# Tuning an antibody Fv against a fibronectin-binding protein

The target was a fibronectin-binding protein from Paracoccaceae: MDKFRRGMLVALAALPLVQGAQAQGVGLSGAYVAYGLNPDGSAYQGDVTIIHAGQSVAMTWRIGNDTYRGEGTLEGRVLSVNWGDGQPVIYVVMPNGALHGTWADGTALEKLVPD

The starting Fv, with heavy (HC) and light (LC) chains each numbered sequentially: VH: EVQLVQSGAEVKKPGASVKVSCKASGYTITNQFTYWVRQAPGQGLEWIGEIETIKGWTNFNEKFKSRATLTVDTSTSTAYLELSSLRSEDTAVYYCARFPFENYWGQGTLVTVSS VL: DIQMTQSPSSLSASVGDRVTITCKASQNVYSWLAWFQQKPGKAPKGLIYSASKLYSGVPSRFSGSGSGTDFTLTISSLQPEDFATYYCQQHRYVPYTFGQGTKVEIK

Backbone model:
Amino acid sequence: MDKFRRGMLVALAALPLVQGAQAQGVGLSGAYVAYGLNPDGSAYQGDVTIIHAGQSVAMTWRIGNDTYRGEGTLEGRVLSVNWGDGQPVIYVVMPNGALHGTWADGTALEKLVPD
Amino acid sequence: EVQLVQSGAEVKKPGASVKVSCKASGYTITNQFTYWVRQAPGQGLEWIGEIETIKGWTNFNEKFKSRATLTVDTSTSTAYLELSSLRSEDTAVYYCARFPFENYWGQGTLVTVSS
Amino acid sequence: DIQMTQSPSSLSASVGDRVTITCKASQNVYSWLAWFQQKPGKAPKGLIYSASKLYSGVPSRFSGSGSGTDFTLTISSLQPEDFATYYCQQHRYVPYTFGQGTKVEIK
């Protein structure tokens, strides 16, 4: 049975403000493992933390010896994160809590799996 | 209302250590960055470092990295800055703040280092 | 370290004046720039984050603009409670450095 349909009926019919309140502060927050493909197809792996408050998201990546910061906005299931010079990372929030994303103008991929 | 309440003023001798606490009330400190800033008498603001509560990751101004320790006790919603090997130039008001989406600062803790 | 340079270091103004403070970064910090207000004996208070976004509860007479290396804080009509010292801070690259401050005094 589709959990999304049952959850959406509660959120859609009775509790739109409750769904917003339920999402505040803790929806995506937590630790993740990143599995990525660079534009040239080479793989990388790293650790990620996400802080999520309302629609706002702050992210930290630690990949090898490098640390990256990002700030972004969640609208629906789409998370857009500005992490510096140029194109944002765009993720889709999956039903299982993973984030599937792309960066470098769609030429690179990154999956975040809850730790 | 979120409040950050810091521990009281301290007087220390050169070479000692100080531990400043920053207790969040009204919210849990989880899923947040806490950053620490100091201000010497008559001077501007200087960023010391930050800690996030998910992985306990820290970043420091290199000036303080060898002497500063940041910790968080999530059960009490309290962040701590410990600064060791104090010198007279460490005399300052020390502030905690939440970063980047919140507008909350602690009231400040005066640490005086004198012979 | 990225040096943040504010101009002017101080200014005198009257209630109702338009006040403009600039902040220059020694390197590109994109939009990762915040503005703070501090009154004597008090903690700093955030005004602006991400160069132009107001923190909740900050009056709309405050505005921020700029990107890259050049940023501006504007107070459209100065109020008595706005006499304070203002700081910019970049938070793109560690350490997150502050400007030296701009003191706004009553004329």

All structures and binding outcomes below were computational predictions, not measurements.

## The light chain near target R69 and G84

The first round, LC W32N/H91N, underperformed the starting design in silico. W32 in CDR-L1 had rested against target G70 and E71, whereas asparagine only grazed R69 and G84. Position 91 in CDR-L3 lost its faint E71 contact, and the Fv shifted. Glycine leaves a strand's backbone exposed, so the flat ring covering it was probably missed.

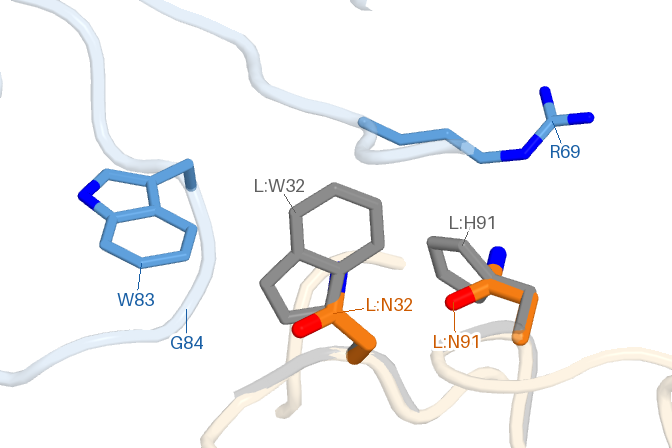
LC W32N/H91N near target R69, W83 and G84, with the old binder overlaid on the new pose (old side chains gray, new orange, target blue). Dashes in these pictures mark polar contacts in a single prediction; some don't hold up in repeat predictions, and the text doesn't count them.

LC R92L/Y96L was predicted to bind better and became the baseline. Both CDR-L3 positions touched the target only lightly before and after, 92 around W83 and G84 and 96 at R69, though the pose moved. Removing a positive charge near target R69 may have helped, but the contacts offered no clear explanation.

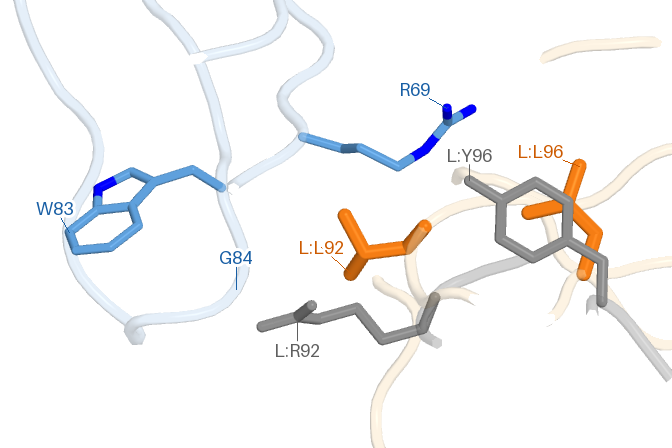
LC R92L/Y96L beside target R69, W83 and G84.

With LC W32R/L96R, the modelled interface deteriorated sharply. No reliable binding arrangement emerged. The pair removed the ring over target G70 and E71 and put a positive charge at a position bordering R69, and either could have been responsible.

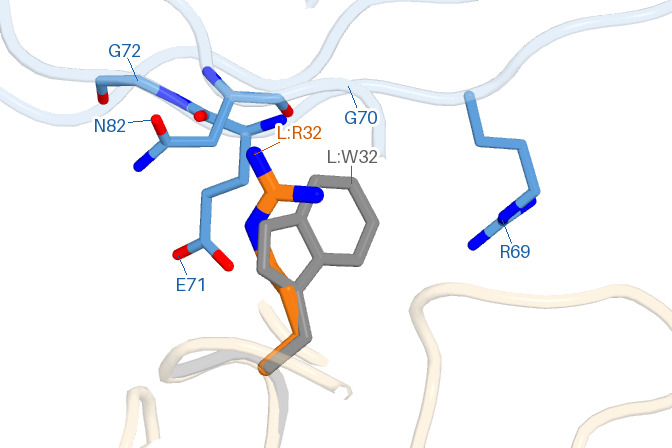
LC W32R near target R69, G70, E71 and N82, with the variant overlaid on the earlier pose.

## CDR-H2 and the neighbouring loops

HC K55Q/T58E, both in CDR-H2, was predicted to bind worse. Glutamine hydrogen-bonded to target T49 and the V48 backbone, but gave up the lysine's salt bridge to D115. Position 58 kept its backbone hydrogen bond to R62, while HC W57 lost contact with T49. Neutral hydrogen bonds seemed a poor substitute for the charge pair.

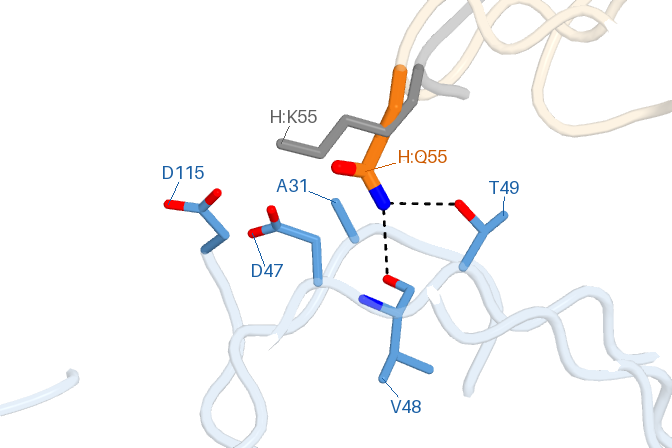
HC K55Q among target A31, V48, T49 and D115.

Next, HC E52W with LC L92F/L96F underperformed badly in silico. The originals had only brushed the target, HC E52 at T49 and the leucines around R69, W83 and G84. The variant could not be placed with confidence, perhaps because these margins lacked room for large rings.

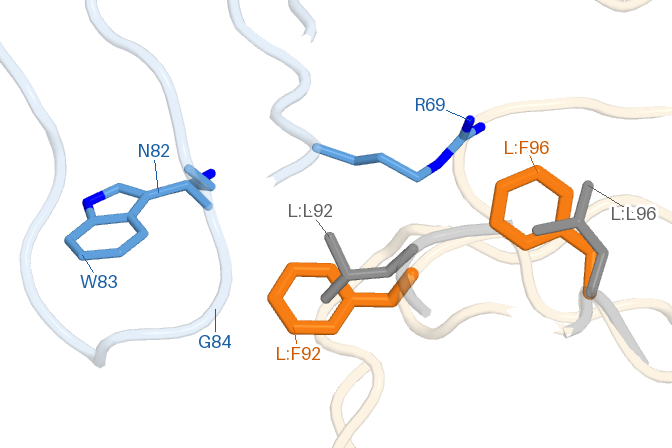
LC L92F/L96F near target R69, W83 and G84, with the variant overlaid on the earlier pose.

HC W57Q/N59E/F101L was predicted to bind much worse, with no dependable pose. W57 had lain across target D47, V48, T49, T60 and R62, and F101 in CDR-H3 had covered I51, A53 and S56 through A58. Losing both aromatic surfaces likely outweighed any attraction between the new E59 and nearby target R62 or R69.

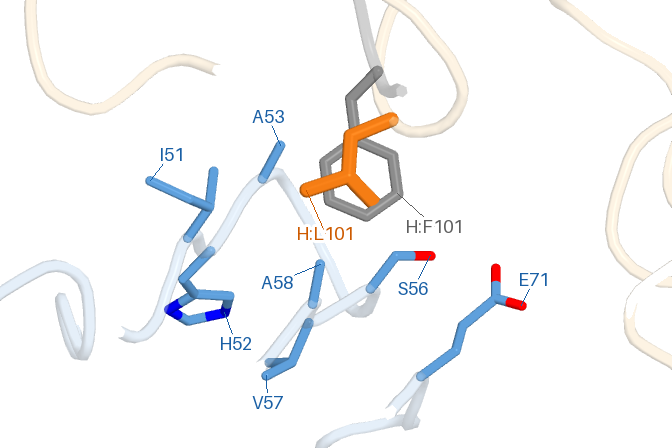
HC F101L beside target I51, A53 and S56 through A58.

The modelled interface also deteriorated severely with HC N31T/I54L and LC Y30R, leaving the pose uncertain. HC N31 in CDR-H1 had skimmed target S29 and I51, while I54 had fitted against G30, A31 and T49. LC Y30 had contacted N82, G84 and G86 and hydrogen-bonded to the G86 backbone. Flexible arginine may have supported that loop poorly, though its effect was not isolated.

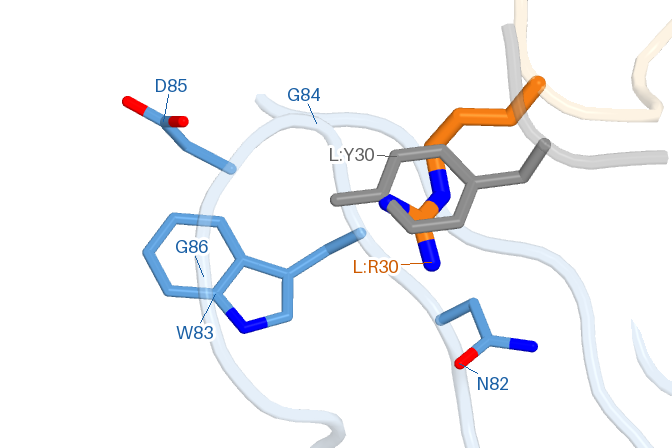
LC Y30R at the target segment from N82 to G86.

HC I54P/F101T fell far below the baseline in silico, and no convincing complex formed. Proline could have distorted CDR-H2 where it met target G30 and A31, and threonine offered much less nonpolar surface to the patch around I51 and A58.

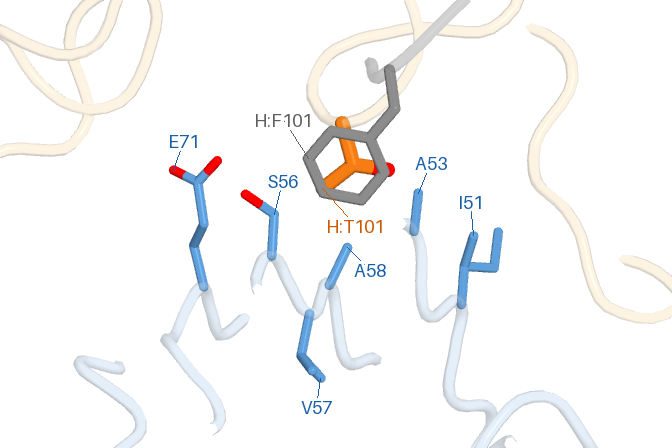
HC F101T near target I51, A53 and A58.

For HC W57D with LC Y93T, predicted binding was far worse and the pose unresolved. Aspartate replaced a broad ring with a small negative group near target D47, inviting repulsion. In CDR-L3, the replacement removed the tyrosine that had hydrogen-bonded to the G84 backbone.

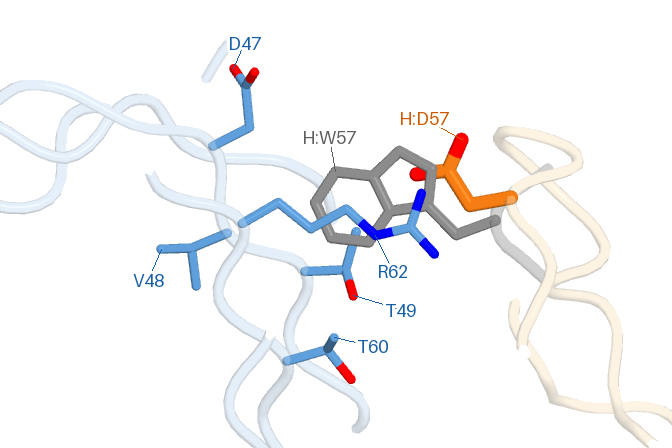
HC W57D near target D47, T49, T60 and R62, with the variant overlaid on the earlier pose.

## Around target I51 and the CDR-L1 contacts

HC F33W/P100R/F101Y underperformed heavily in silico, without a trustworthy pose. F33 in CDR-H1 and F101 had both leaned on target I51, and P100 had lightly touched A58. Every replacement added bulk and polarity, which may have crowded this largely nonpolar patch.

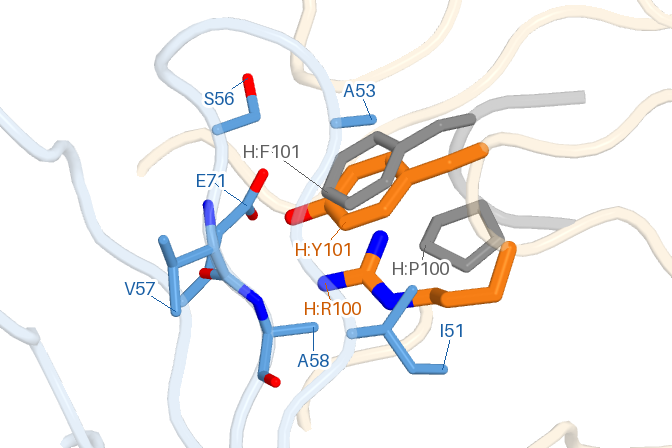
HC P100R/F101Y near target I51, A53 and A58.

The modelled interface improved with HC F33I and LC W32F/Y49Q, and all three were carried forward. Isoleucine kept the contact with target I51. Phenylalanine still covered G70 and E71 and also reached N82, suggesting that a smaller ring suited the site. LC 49, in the framework, made no lasting contact either way.

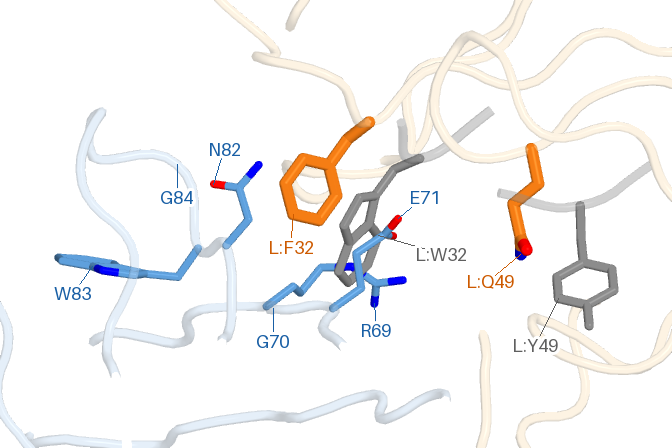
LC W32F/Y49Q with target G70, E71 and N82.

HC F101H with LC Y30L was predicted to bind much worse. The more polar histidine lost hold of the whole patch from target I51 to A58. Leucine, lacking a hydroxyl, touched G86 but gave up the tyrosine's contacts with G84 and D85, including its hydrogen bond to the G84 backbone. HC I54 gained I51, while HC K55 lost A31.

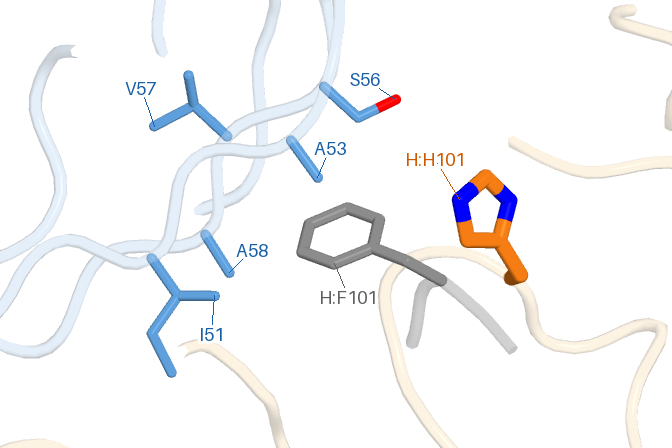
HC F101H facing target I51, A53 and S56 through A58.

## Target R69 and the edges of the site

LC K53S/V94N outperformed the baseline in silico and took its place. Valine in CDR-L3 had merely grazed target R69, whereas asparagine hydrogen-bonded to it, and LC L96 settled against it too. That plausibly offset losing the LC H91 backbone bond to R69 and the HC F101 contact with I51. Position 53 in CDR-L2 never engaged the target steadily, although an indirect contribution remained possible.

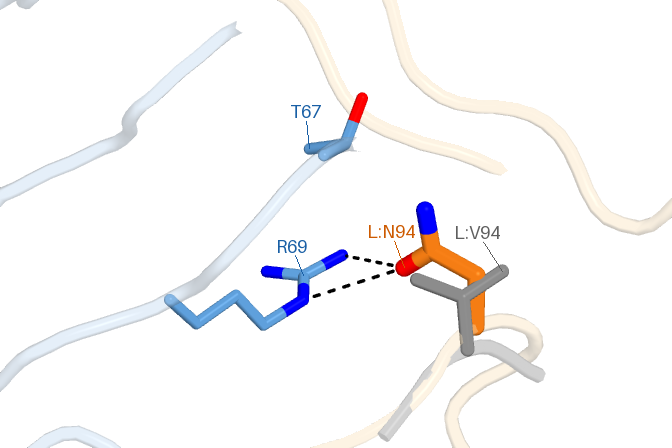
LC V94N beside target T67 and R69.

HC I29L with LC Q49Y left predicted binding essentially unchanged and was not kept. HC 29 in CDR-H1 stayed off the target, and the restored tyrosine only brushed S56. This suggested that LC Y49Q had contributed little to the earlier gain.

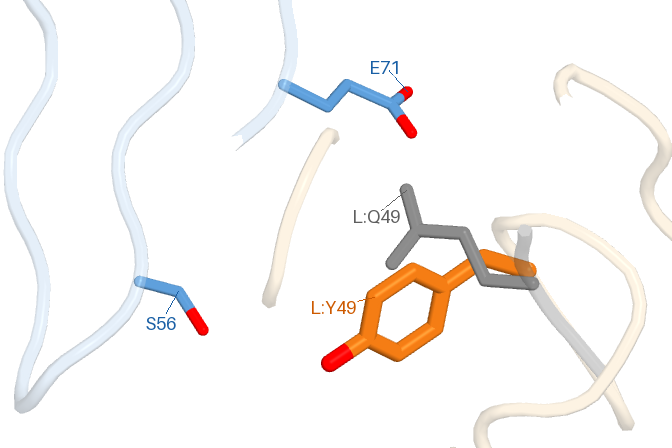
LC Q49Y near target S56 and E71.

## CDR-H2 and the light chain near target G84

With HC W57Y and LC F32N/L92S, the modelled interface deteriorated greatly. Tyrosine hydrogen-bonded to target D47 and kept T49 and R62, but no longer covered V48 or T60. LC F32 had spanned G70, E71, N82 and W83, while asparagine scarcely reached N82. Serine lost the leucine's G84 contact, and LC S50 lost its hydrogen bond to E71. One new polar bond apparently could not repay so much lost packing.

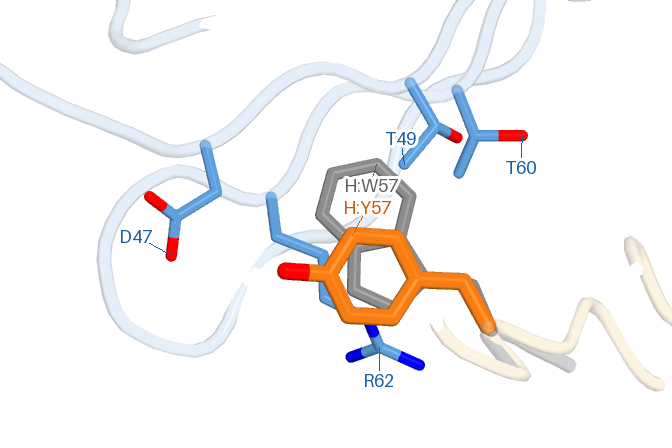
HC W57Y with target D47, T49, T60 and R62, with the old binder overlaid on the new pose.

HC K55H with LC L92M was predicted to bind worse. Histidine stayed against target A31 and T49 and hydrogen-bonded to T49, but lost the D115 salt bridge, as glutamine had. Methionine kept the G84 contact, although LC Y30 lost its G84 hydrogen bond and D85 contact, so the lysine's loss was not the only suspect.

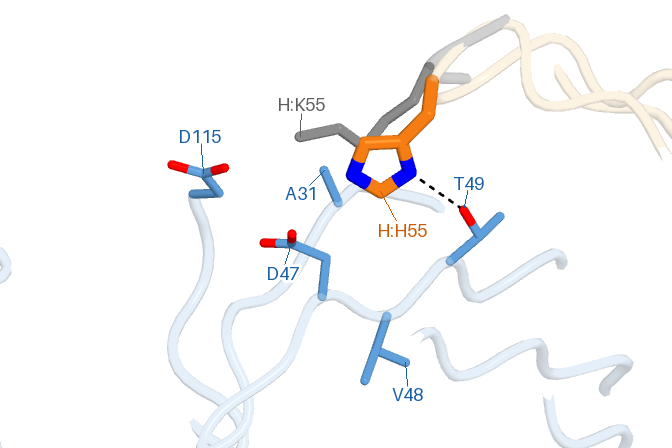
HC K55H among target A31, T49 and D115.

## The whole interface

The best design came from the LC K53S/V94N round and carried HC F33I with LC W32F/Y49Q/K53S/R92L/V94N/Y96L. It was predicted to bind far better than the starting Fv, with moderate confidence in the modelled interface.

Its sequence was: VH: EVQLVQSGAEVKKPGASVKVSCKASGYTITNQITYWVRQAPGQGLEWIGEIETIKGWTNFNEKFKSRATLTVDTSTSTAYLELSSLRSEDTAVYYCARFPFENYWGQGTLVTVSS VL: DIQMTQSPSSLSASVGDRVTITCKASQNVYSFLAWFQQKPGKAPKGLIQSASSLYSGVPSRFSGSGSGTDFTLTISSLQPEDFATYYCQQHLYNPLTFGQGTKVEIK

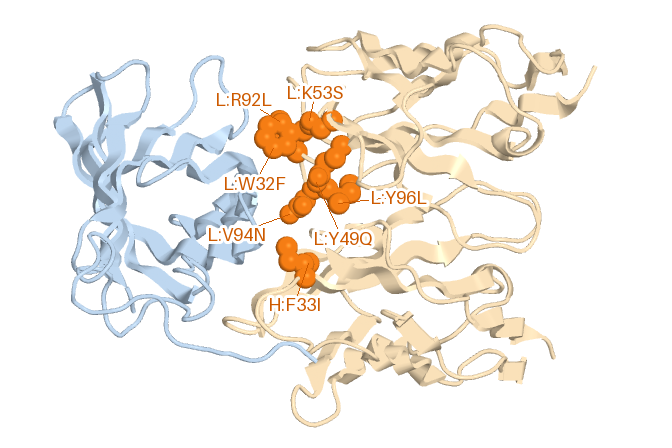
The final complex, with the target pale blue, the binder pale orange and changed side chains as orange spheres.

Because replacements came in groups, individual preferences remained inferences. On the heavy chain, the predictions favored tryptophan at HC 57 across the target strands bearing T49 and R62, and lysine at HC 55 to pair with D115. They also favored nonpolar side chains at HC 33, 54 and 101: isoleucines against I51 and G30/A31, and phenylalanine by A53.

On the light chain, they favored an aromatic ring at LC 32 over target G70 and E71, tyrosine at LC 30 against the G84 loop, and leucines at LC 92 and 96. Target R69 was best served by a salt bridge from HC E50 and a hydrogen bond from LC N94. The predictions argued against trading the main aromatic contacts for small or polar residues, adding bulk around I51, or placing positive charge near R69.